Designing a minibinder against a C1q domain-containing protein

The binder covered a surface made of two strands and the loop between them, on a C1q domain-containing protein from an unclassified Caudoviricetes virus. The surface offered backbone for strand pairing and a mixture of hydrophobic and polar side chains. All structures and binding effects described here were computed, and none was measured in a laboratory.

Target sequence: MASILKVNELQHTGGTSAMTVDSSGRLAYPAQPRFMVKLASNATIPDANDTAWSVDDATWDERFDVGGCFANGIFTAPVAGVYHIHYQVYANPSVGNYIGASMTGTAITESFGINTLWSFRAGGNDSGFQHTVLVNATAGKTIGFGTYGSGSSTARADGTFIFGYKVA

Starting binder: LEIEVEVENLDNDKNVKIDAEAEYDEDTLTITVNVTARDKDGDVLILITQRQYFDPDYDEEAEMKVNLKIDGKRHRVRVRVRR

Folding the sequences together gives this model.
């Protein structure tokens, strides 16, 4: 014997929408944490140790953010859960320079860091790094996103972005 | 290419297993590193995929590091690629 529920919404007992069903049967999850930010303009990659890009929101152009996930170059888990997080850097290095990207934070049980380092010889080639993680975080745990390099390398706005969402 | 993968269990954690692998795709000039941490029951704790462009005509070396701390115990993965 099969059961069918015909509803257009599921709510928490306090009235908050958890899920909607449209007339074509497509689901939406209005409260699930999710975000995407894109580098707002081409930026010089710092000739320094692995640090966060910037502390102000003008560096990152927000595409969307449900749950307050991203501010000042930092992801913060608004609720406990498993998060899929992606960090991508696309860059123009100078000849003889190297560039790297990192994710550092407390989103796993304590700290979590990925450092990527590579170097160029002979100039002009664009390069990219991609980091994808699936992490189980408690509320308030963070990931910071950094770059570093030697010389005057440029991160490109048309290929540098961060996104994430709560899977479960 | 010369690819080295090192996994270190810095605090002798008996409850976590770290697996790491790296490969190079000559068609896309891409190094791919996969790191998985599992508990003693085999359940996945952390899954990381990292990709990096590497053109051996221009790039001398690449290195990828993952530092993990799980229940106070430190683990480290290092991948080095040299032409």
């Amino acid at each position: 014997m099969a059961s069918i529920l015909k509803v257009n919404e599921l709510q928490h007992t306090g009235g908050t929408s958890a899920m909607t069903v449209d007339s074509s049967g497509r689901l939406a999850y209005p409260a699930q944490p999710r975000f995407m930010v894109k580098l707002a303009s081409n930026a010089t990659i710092p000739d320094a140790n692995d640090t966060a890009w910037s502390v102000d929101d003008a560096t990152w152009d927000e595409r969307f953010d449900v749950g307050g996930c991203f501010a000042n170059g930092i992801f913060t888990a608004p609720v406990a859960g498993v998060y899929h997080i992606h960090y991508q850097v696309y860059a123009n290095p100078s000849v003889g320079n190297y560039i790297g990207a990192s994710m550092t934070g407390t989103a796993i049980t304590e700290s979590f860091g990925i450092n990527t380092l590579w170097s160029f010889r002979a100039g002009g080639n664009d390069s990219g790094f991609q980091h994808t993680v699936l992490v189980n975080a408690t509320a308030g745990k963070t990931i910071g996103f950094g770059t570093y390099g030697s010389g005057s390398s440029t991160a490109r706005a048309d290929g540098t972005f961060i996104f994430g969402y709560k899977v479960a | 290419l010369e690819i080295e993968v090192e996994v270190e269990n810095l605090d002798n954690d008996k409850n976590v297993k770290i697996d790491a692998e790296a490969e190079y795709d000559e068609d896309t000039l891409t190094i791919t590193v996969n790191v998985t941490a599992r508990d003693k029951d085999g359940d996945v704790l952390i899954l990381i995929t990292q990709r990096q462009y590497f053109d051996p005509d221009y790039d001398e070396e690449a290195e990828m590091k993952v530092n993990l701390k799980i229940d106070g115990k430190r683990h480290r993965v290092r991948v080095r690629v040299r032409r």

The binder had 83 residues, so every residue numbered above 100 belongs to the target. In the starting model, binder strand 4 paired with the target through backbone hydrogen bonds from L47, T49, R51 and Y53 to L134, T132, Q130 and G128. Binder strand 5 and the loop before it lay near target W118, F120, R121 and N125. Each variant was made from the best design so far, called the reference, and compared with it.

The first variant was D59->Q/E63->Y. Binder D59, in the loop, had rested against target F120, and E63, on strand 5, had grazed L117. With these swapped in, the binder ended up much weaker in the prediction. No reliable pose emerged, so neither substitution could be singled out.

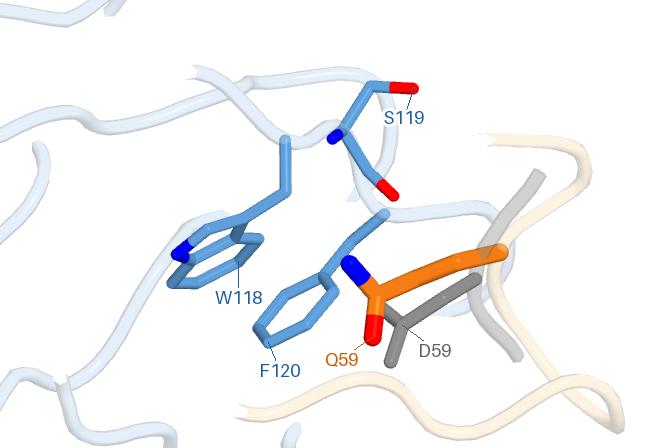
D59->Q laid onto the earlier pose near W118, S119 and F120, with the old side chain gray, the new one orange and target residues blue. Here and below, any dashes link polar atoms that lie close in one sampled model; the discussion ignores those that don't recur across predictions.

In Q50->M/G72->V, binder Q50 on strand 4 had hydrogen-bonded to target T116 and H131 and leaned on H131, while loop residue G72 had no lasting contact. This binder was expected to bind far less avidly than the reference. Its placement was uncertain. Methionine cannot reproduce glutamine's hydrogen bonds, but valine may also have strained the loop.

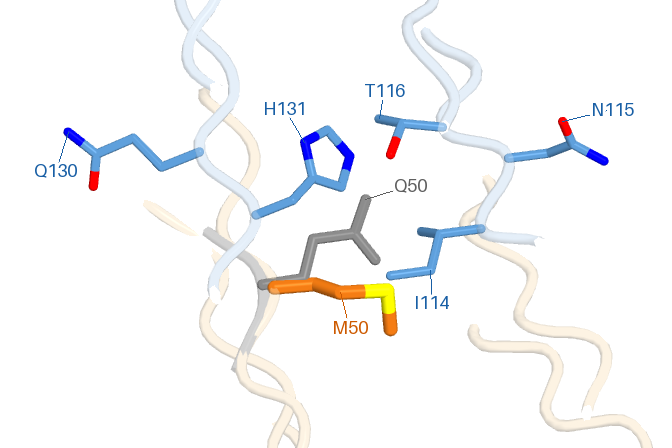
Q50->M overlaid on the earlier pose, with target I114, T116 and H131.

M64->T changed a strand 5 residue that had only brushed target T116. Predicted affinity increased, and this variant became the reference. T64 lightly touched I114, N115 and T116. Elsewhere, binder I48 gained packing on I114 and D59 packed against and hydrogen-bonded to W118, while Q52 lost W118 and Q50 lost its hydrogen bond to H131. Threonine favors strand geometry and may have helped strand 5 settle against the target.

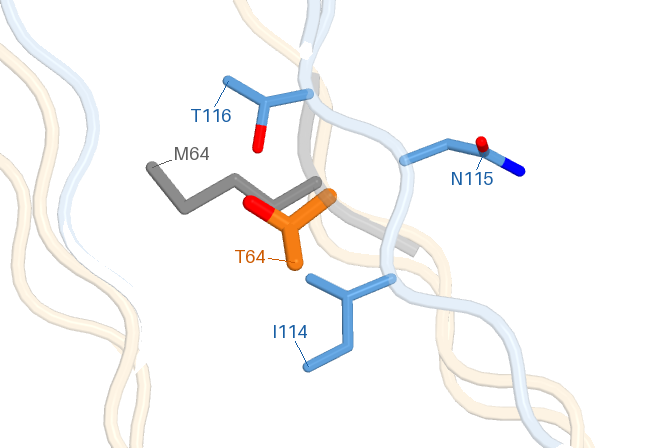
M64->T beside target I114, N115 and T116.

Q50->R replaced the glutamine that still lay against target H131. The swap left a much weaker predicted binder, with no dependable pose. A long, charged side chain probably found too little room and too little water between the proteins.

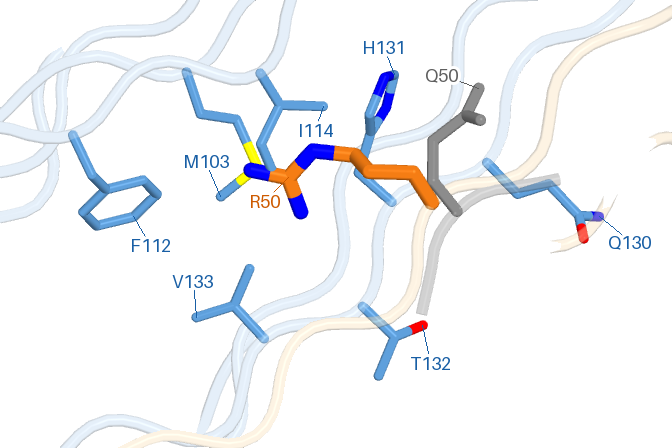
Q50->R placed on the earlier pose among target F112, I114, H131 and V133.

L47->I/Q52->I altered strand 4, where L47 had paired with the backbone of target L134 and Q52 had packed against F129. The binder was predicted to bind far less avidly than the reference. The pose shifted: I47 only skimmed L134, I52 met R121, and the contacts of I48 with I114 and D59 with W118 disappeared. New contacts with target Q130, S127 and N125 apparently did not compensate. Disturbed strand pairing was a plausible cause, though neither substitution was isolated.

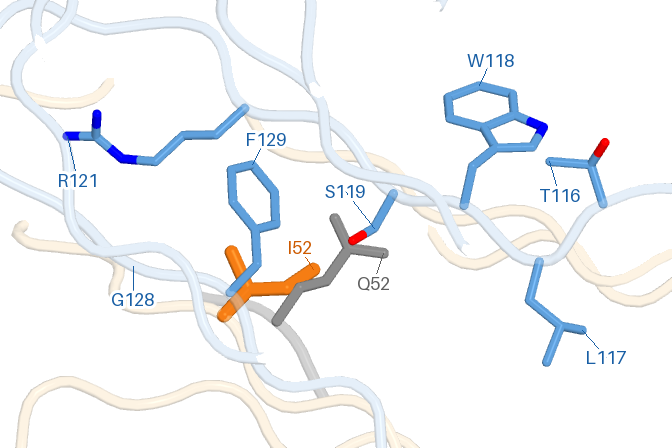
Q52->I with target W118, R121 and F129.

For I46->V/I70->Y, binder I46 on strand 4 had sat against target F112 and V135, and I70 on strand 5 had just reached E110. Computed affinity fell sharply, and the binder could not be placed with confidence. Either reduced hydrophobic cover at 46 or added bulk at 70 could have been responsible.

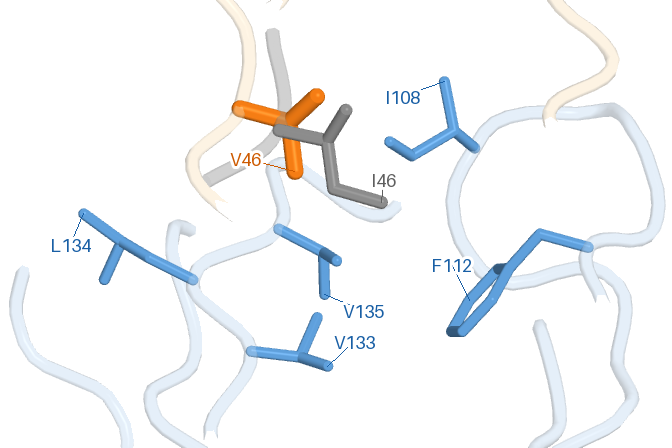
I46->V superimposed on the earlier pose near target F112 and V135.

I48->Y replaced a strand 4 side chain nestled against target I114 and V133. With tyrosine swapped in, the modelled binder was much weaker. Y48 touched I114 and H131 instead, and although binder Y58 gained N125, D59 lost W118 and K65 lost its backbone bond to N115. The ring was probably too large and pushed strand 5 away.

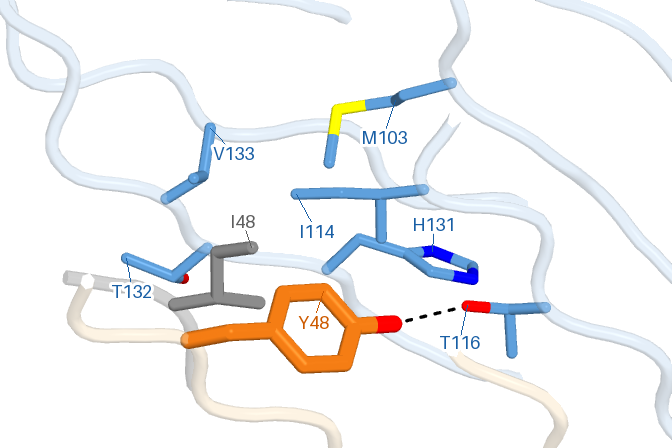
I48->Y among target I114, H131 and V133.

I46->L changed the shape of the side chain covering target F112 and V135. This binder was expected to bind about as avidly as the reference, which was retained. L46 kept V135 but not F112, and binder D71 came close to the similarly charged E110. An aliphatic residue of equal size seemed adequate here.

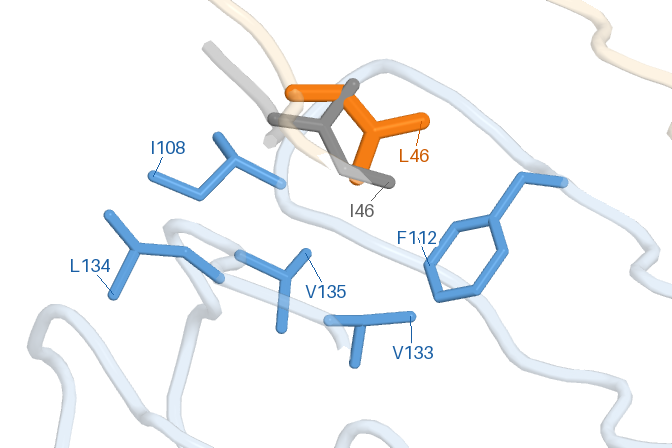
L46 from the I46->L substitution, near target F112 and V135.

E63->N changed a strand 5 residue whose backbone had bonded to target L117. Predicted affinity dropped steeply, and no trustworthy pose remained. A backbone bond needs no particular side chain, so the contact alone did not explain this. Asparagine's poor fit to strands may have contributed.

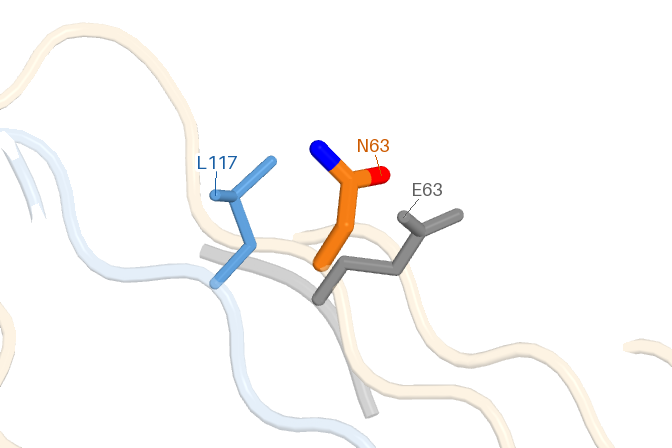
E63->N laid onto the earlier pose beside target L117.

L68->F enlarged a strand 5 side chain that had lain against target F112. The swap gave a far weaker binder in the calculation, without a settled pose. The rigid ring may not have fitted the space that leucine filled.

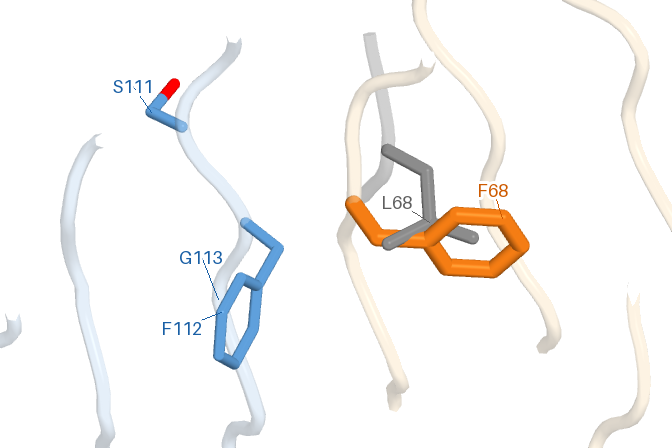
L68->F overlaid on the earlier pose, with target S111, F112 and G113.

In I48->A/R51->Q, binder I48 had covered target I114 and V133, and R51 had paired with the backbone of Q130. The binder was predicted to bind much less avidly than the reference. Q51 kept that pairing and added packing and another hydrogen bond with Q130, but A48 scarcely reached I114, T132 and V133. Lost hydrophobic packing was the likelier cause, though it was not tested separately.

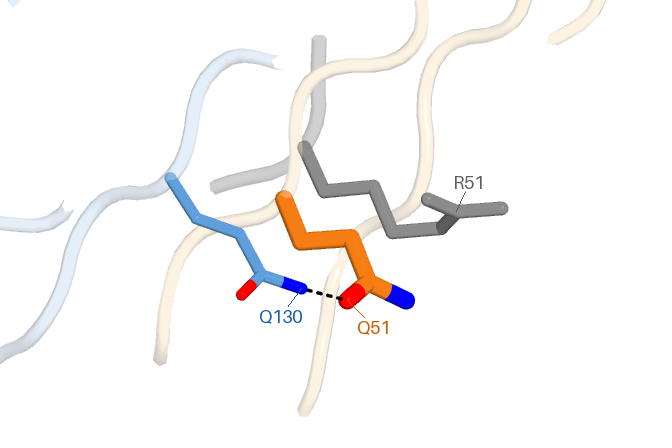
R51->Q beside target Q130.

I46->V/E61->N combined a change at the contact with target F112 and V135 with one on strand 5, where E61 had bonded to the backbone of S119. Modelled affinity decreased greatly, and the pose was unresolved. Both variants containing V46 had now fared badly, but each carried a second substitution, so valine remained only a suspect.

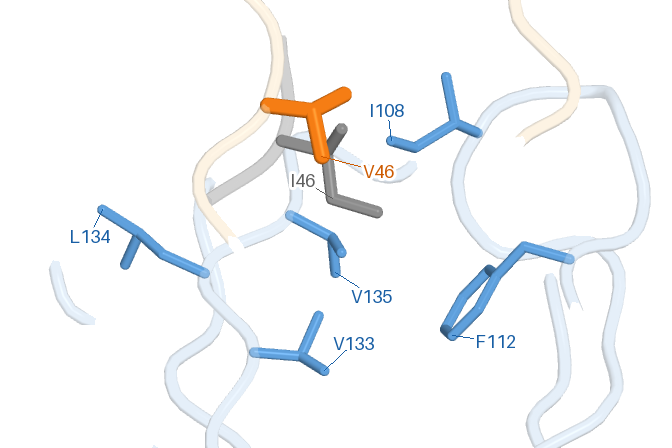
I46->V placed on the earlier pose near target F112, V133 and V135.

Q50->S/Q52->I replaced the strand 4 glutamines resting on target H131 and F129, respectively. With both swapped in, the binder ended up stronger in the prediction and became the reference, retaining T64. S50 hydrogen-bonded to H131, I52 packed against T116, W118 and F129, and binder Y58 reached N125. A small hydroxyl plausibly suited the histidine while isoleucine covered the aromatic patch. Credit belonged to the pair, especially as I52 had fared badly alongside I47.

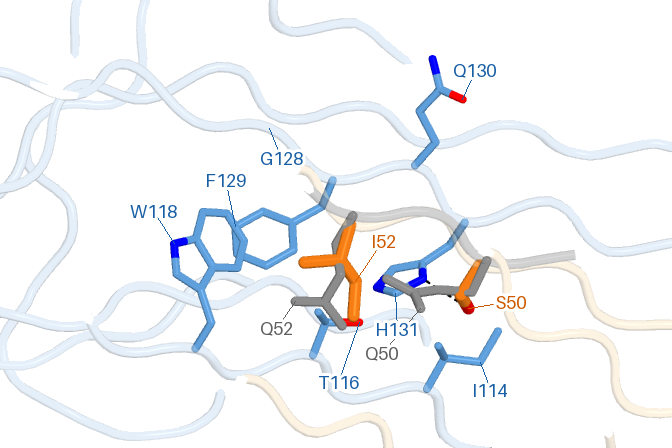
Q50->S/Q52->I with target T116, W118, F129 and H131.

E61->Y changed the residue paired with the backbone of target S119. This binder was expected to bind about as avidly as the reference and was not carried forward. Y61 lay against F120, but binder I52 and D59 lost their contacts with W118, so the gain and losses may have cancelled.

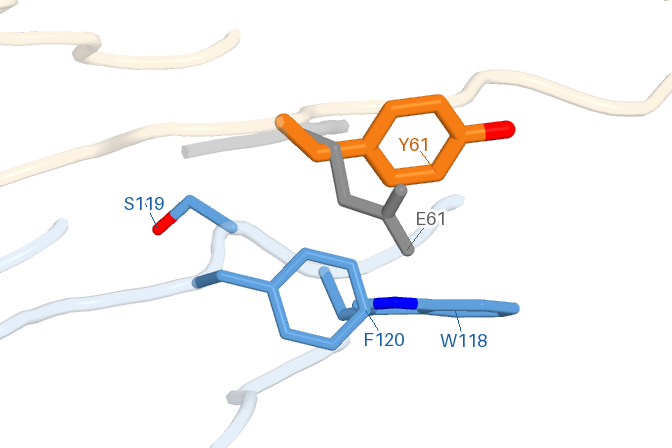
E61->Y near target W118, S119 and F120.

In S50->Y/N67->F, binder S50 had hydrogen-bonded to target H131, and N67 on strand 5 had paired with the backbone of G113. Computed affinity fell far below the reference, with no credible pose. Crowding at 50 would fit the methionine and arginine results, although F67 could also have mattered.

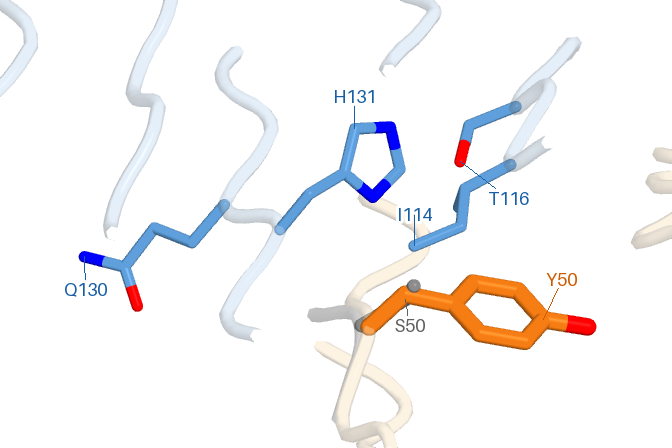
S50->Y superimposed on the earlier pose among target I114, T116, Q130 and H131.

E61->Y/N67->E altered the strand 5 residues paired with target S119 and G113. The swap left predicted binding much like that of the reference, which stayed in place. Neither new residue held a persistent contact, and binder E60 lost its backbone bond to S119. Binder R83 no longer sat near the positively charged R121, which may have offset the losses.

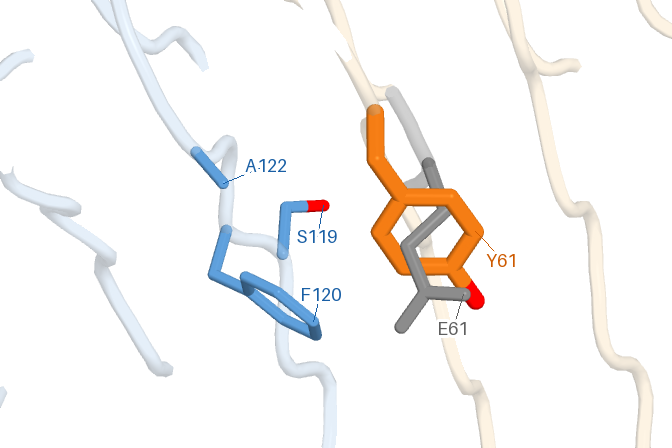
E61->Y with target S119, F120 and A122.

For L47->H/V66->A, binder L47 had both paired with and packed against target L134, while V66 on strand 5 had brushed G113. The binder was predicted to bind about as avidly as the reference, so neither substitution was kept. H47 preserved the backbone bond without the packing, A66 grazed G113 and I114, and binder Y53 gained packing and a backbone hydrogen bond with W118. The pairing at 47 seemed to matter more than leucine's side chain.

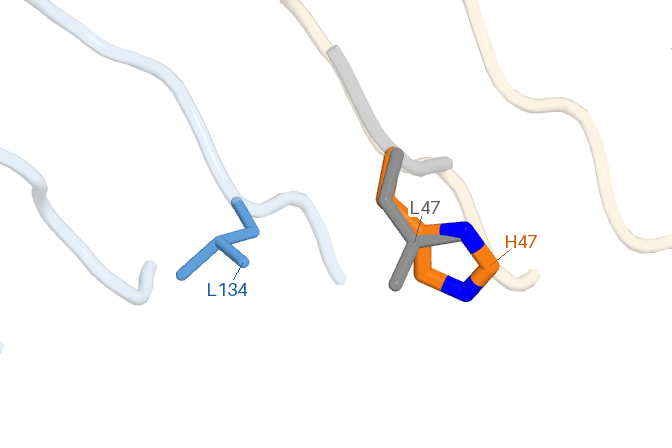
L47->H beside target L134.

L47->E/D59->S changed the same partner of target L134 together with the loop aspartate that had packed against and hydrogen-bonded to W118. Predicted affinity decreased greatly, and no firm pose was found. A charge beside L134 or the loss of aspartate's contacts could each have contributed.

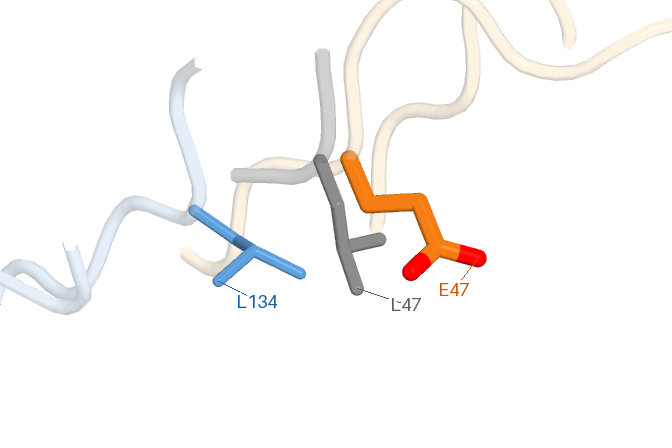
L47->E laid onto the earlier pose beside target L134.

The best design overall carried Q50->S/Q52->I/M64->T. It was predicted to bind far better than the starting design, and its interface was modelled with confidence.

Final binder: LEIEVEVENLDNDKNVKIDAEAEYDEDTLTITVNVTARDKDGDVLILITSRIYFDPDYDEEAETKVNLKIDGKRHRVRVRVRR

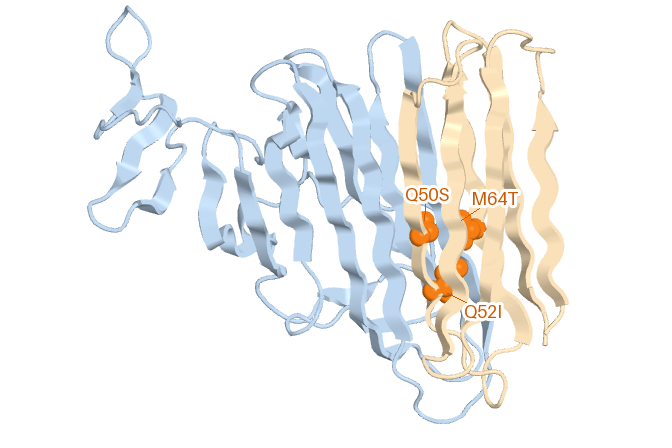
The final complex, with the target pale blue, the binder pale orange and the side chains that differ from the start as orange spheres.

The predictions favored a binder that paired with both target strands. Binder positions 47, 49, 51 and 53 followed the target backbone from L134 to G128, while 60, 61, 63, 65, 67, 69 and 71 followed it from S119 to T109. Threonine was preferred to methionine at 64, and asparagine was strongly disfavored at 63, suggesting that strand-friendly residues mattered even where side chains touched little.

Between these pairings, the models favored medium-sized aliphatic side chains: isoleucine or leucine at binder 46 near target V135, isoleucine at 48 on I114 and V133, and leucine at 68 on F112. Serine at 50, facing H131, was favored together with isoleucine at 52 on T116, W118 and F129. Aspartate at 59 contacted W118, and both variants that replaced it fared badly, though neither did so alone. Binder positions 47, 61, 66 and 67 accepted some substitutions without predicted gain.

The clearest things to avoid, besides asparagine at 63, were tyrosine at binder 48, arginine at 50 and phenylalanine at 68, each of which sharply lowered predicted affinity by itself. Valine at 46, alanine at 48 and methionine or tyrosine at 50 were suspect only from combined substitutions. Overall, the predictions favored close-fitting side chains over added bulk between the paired strands.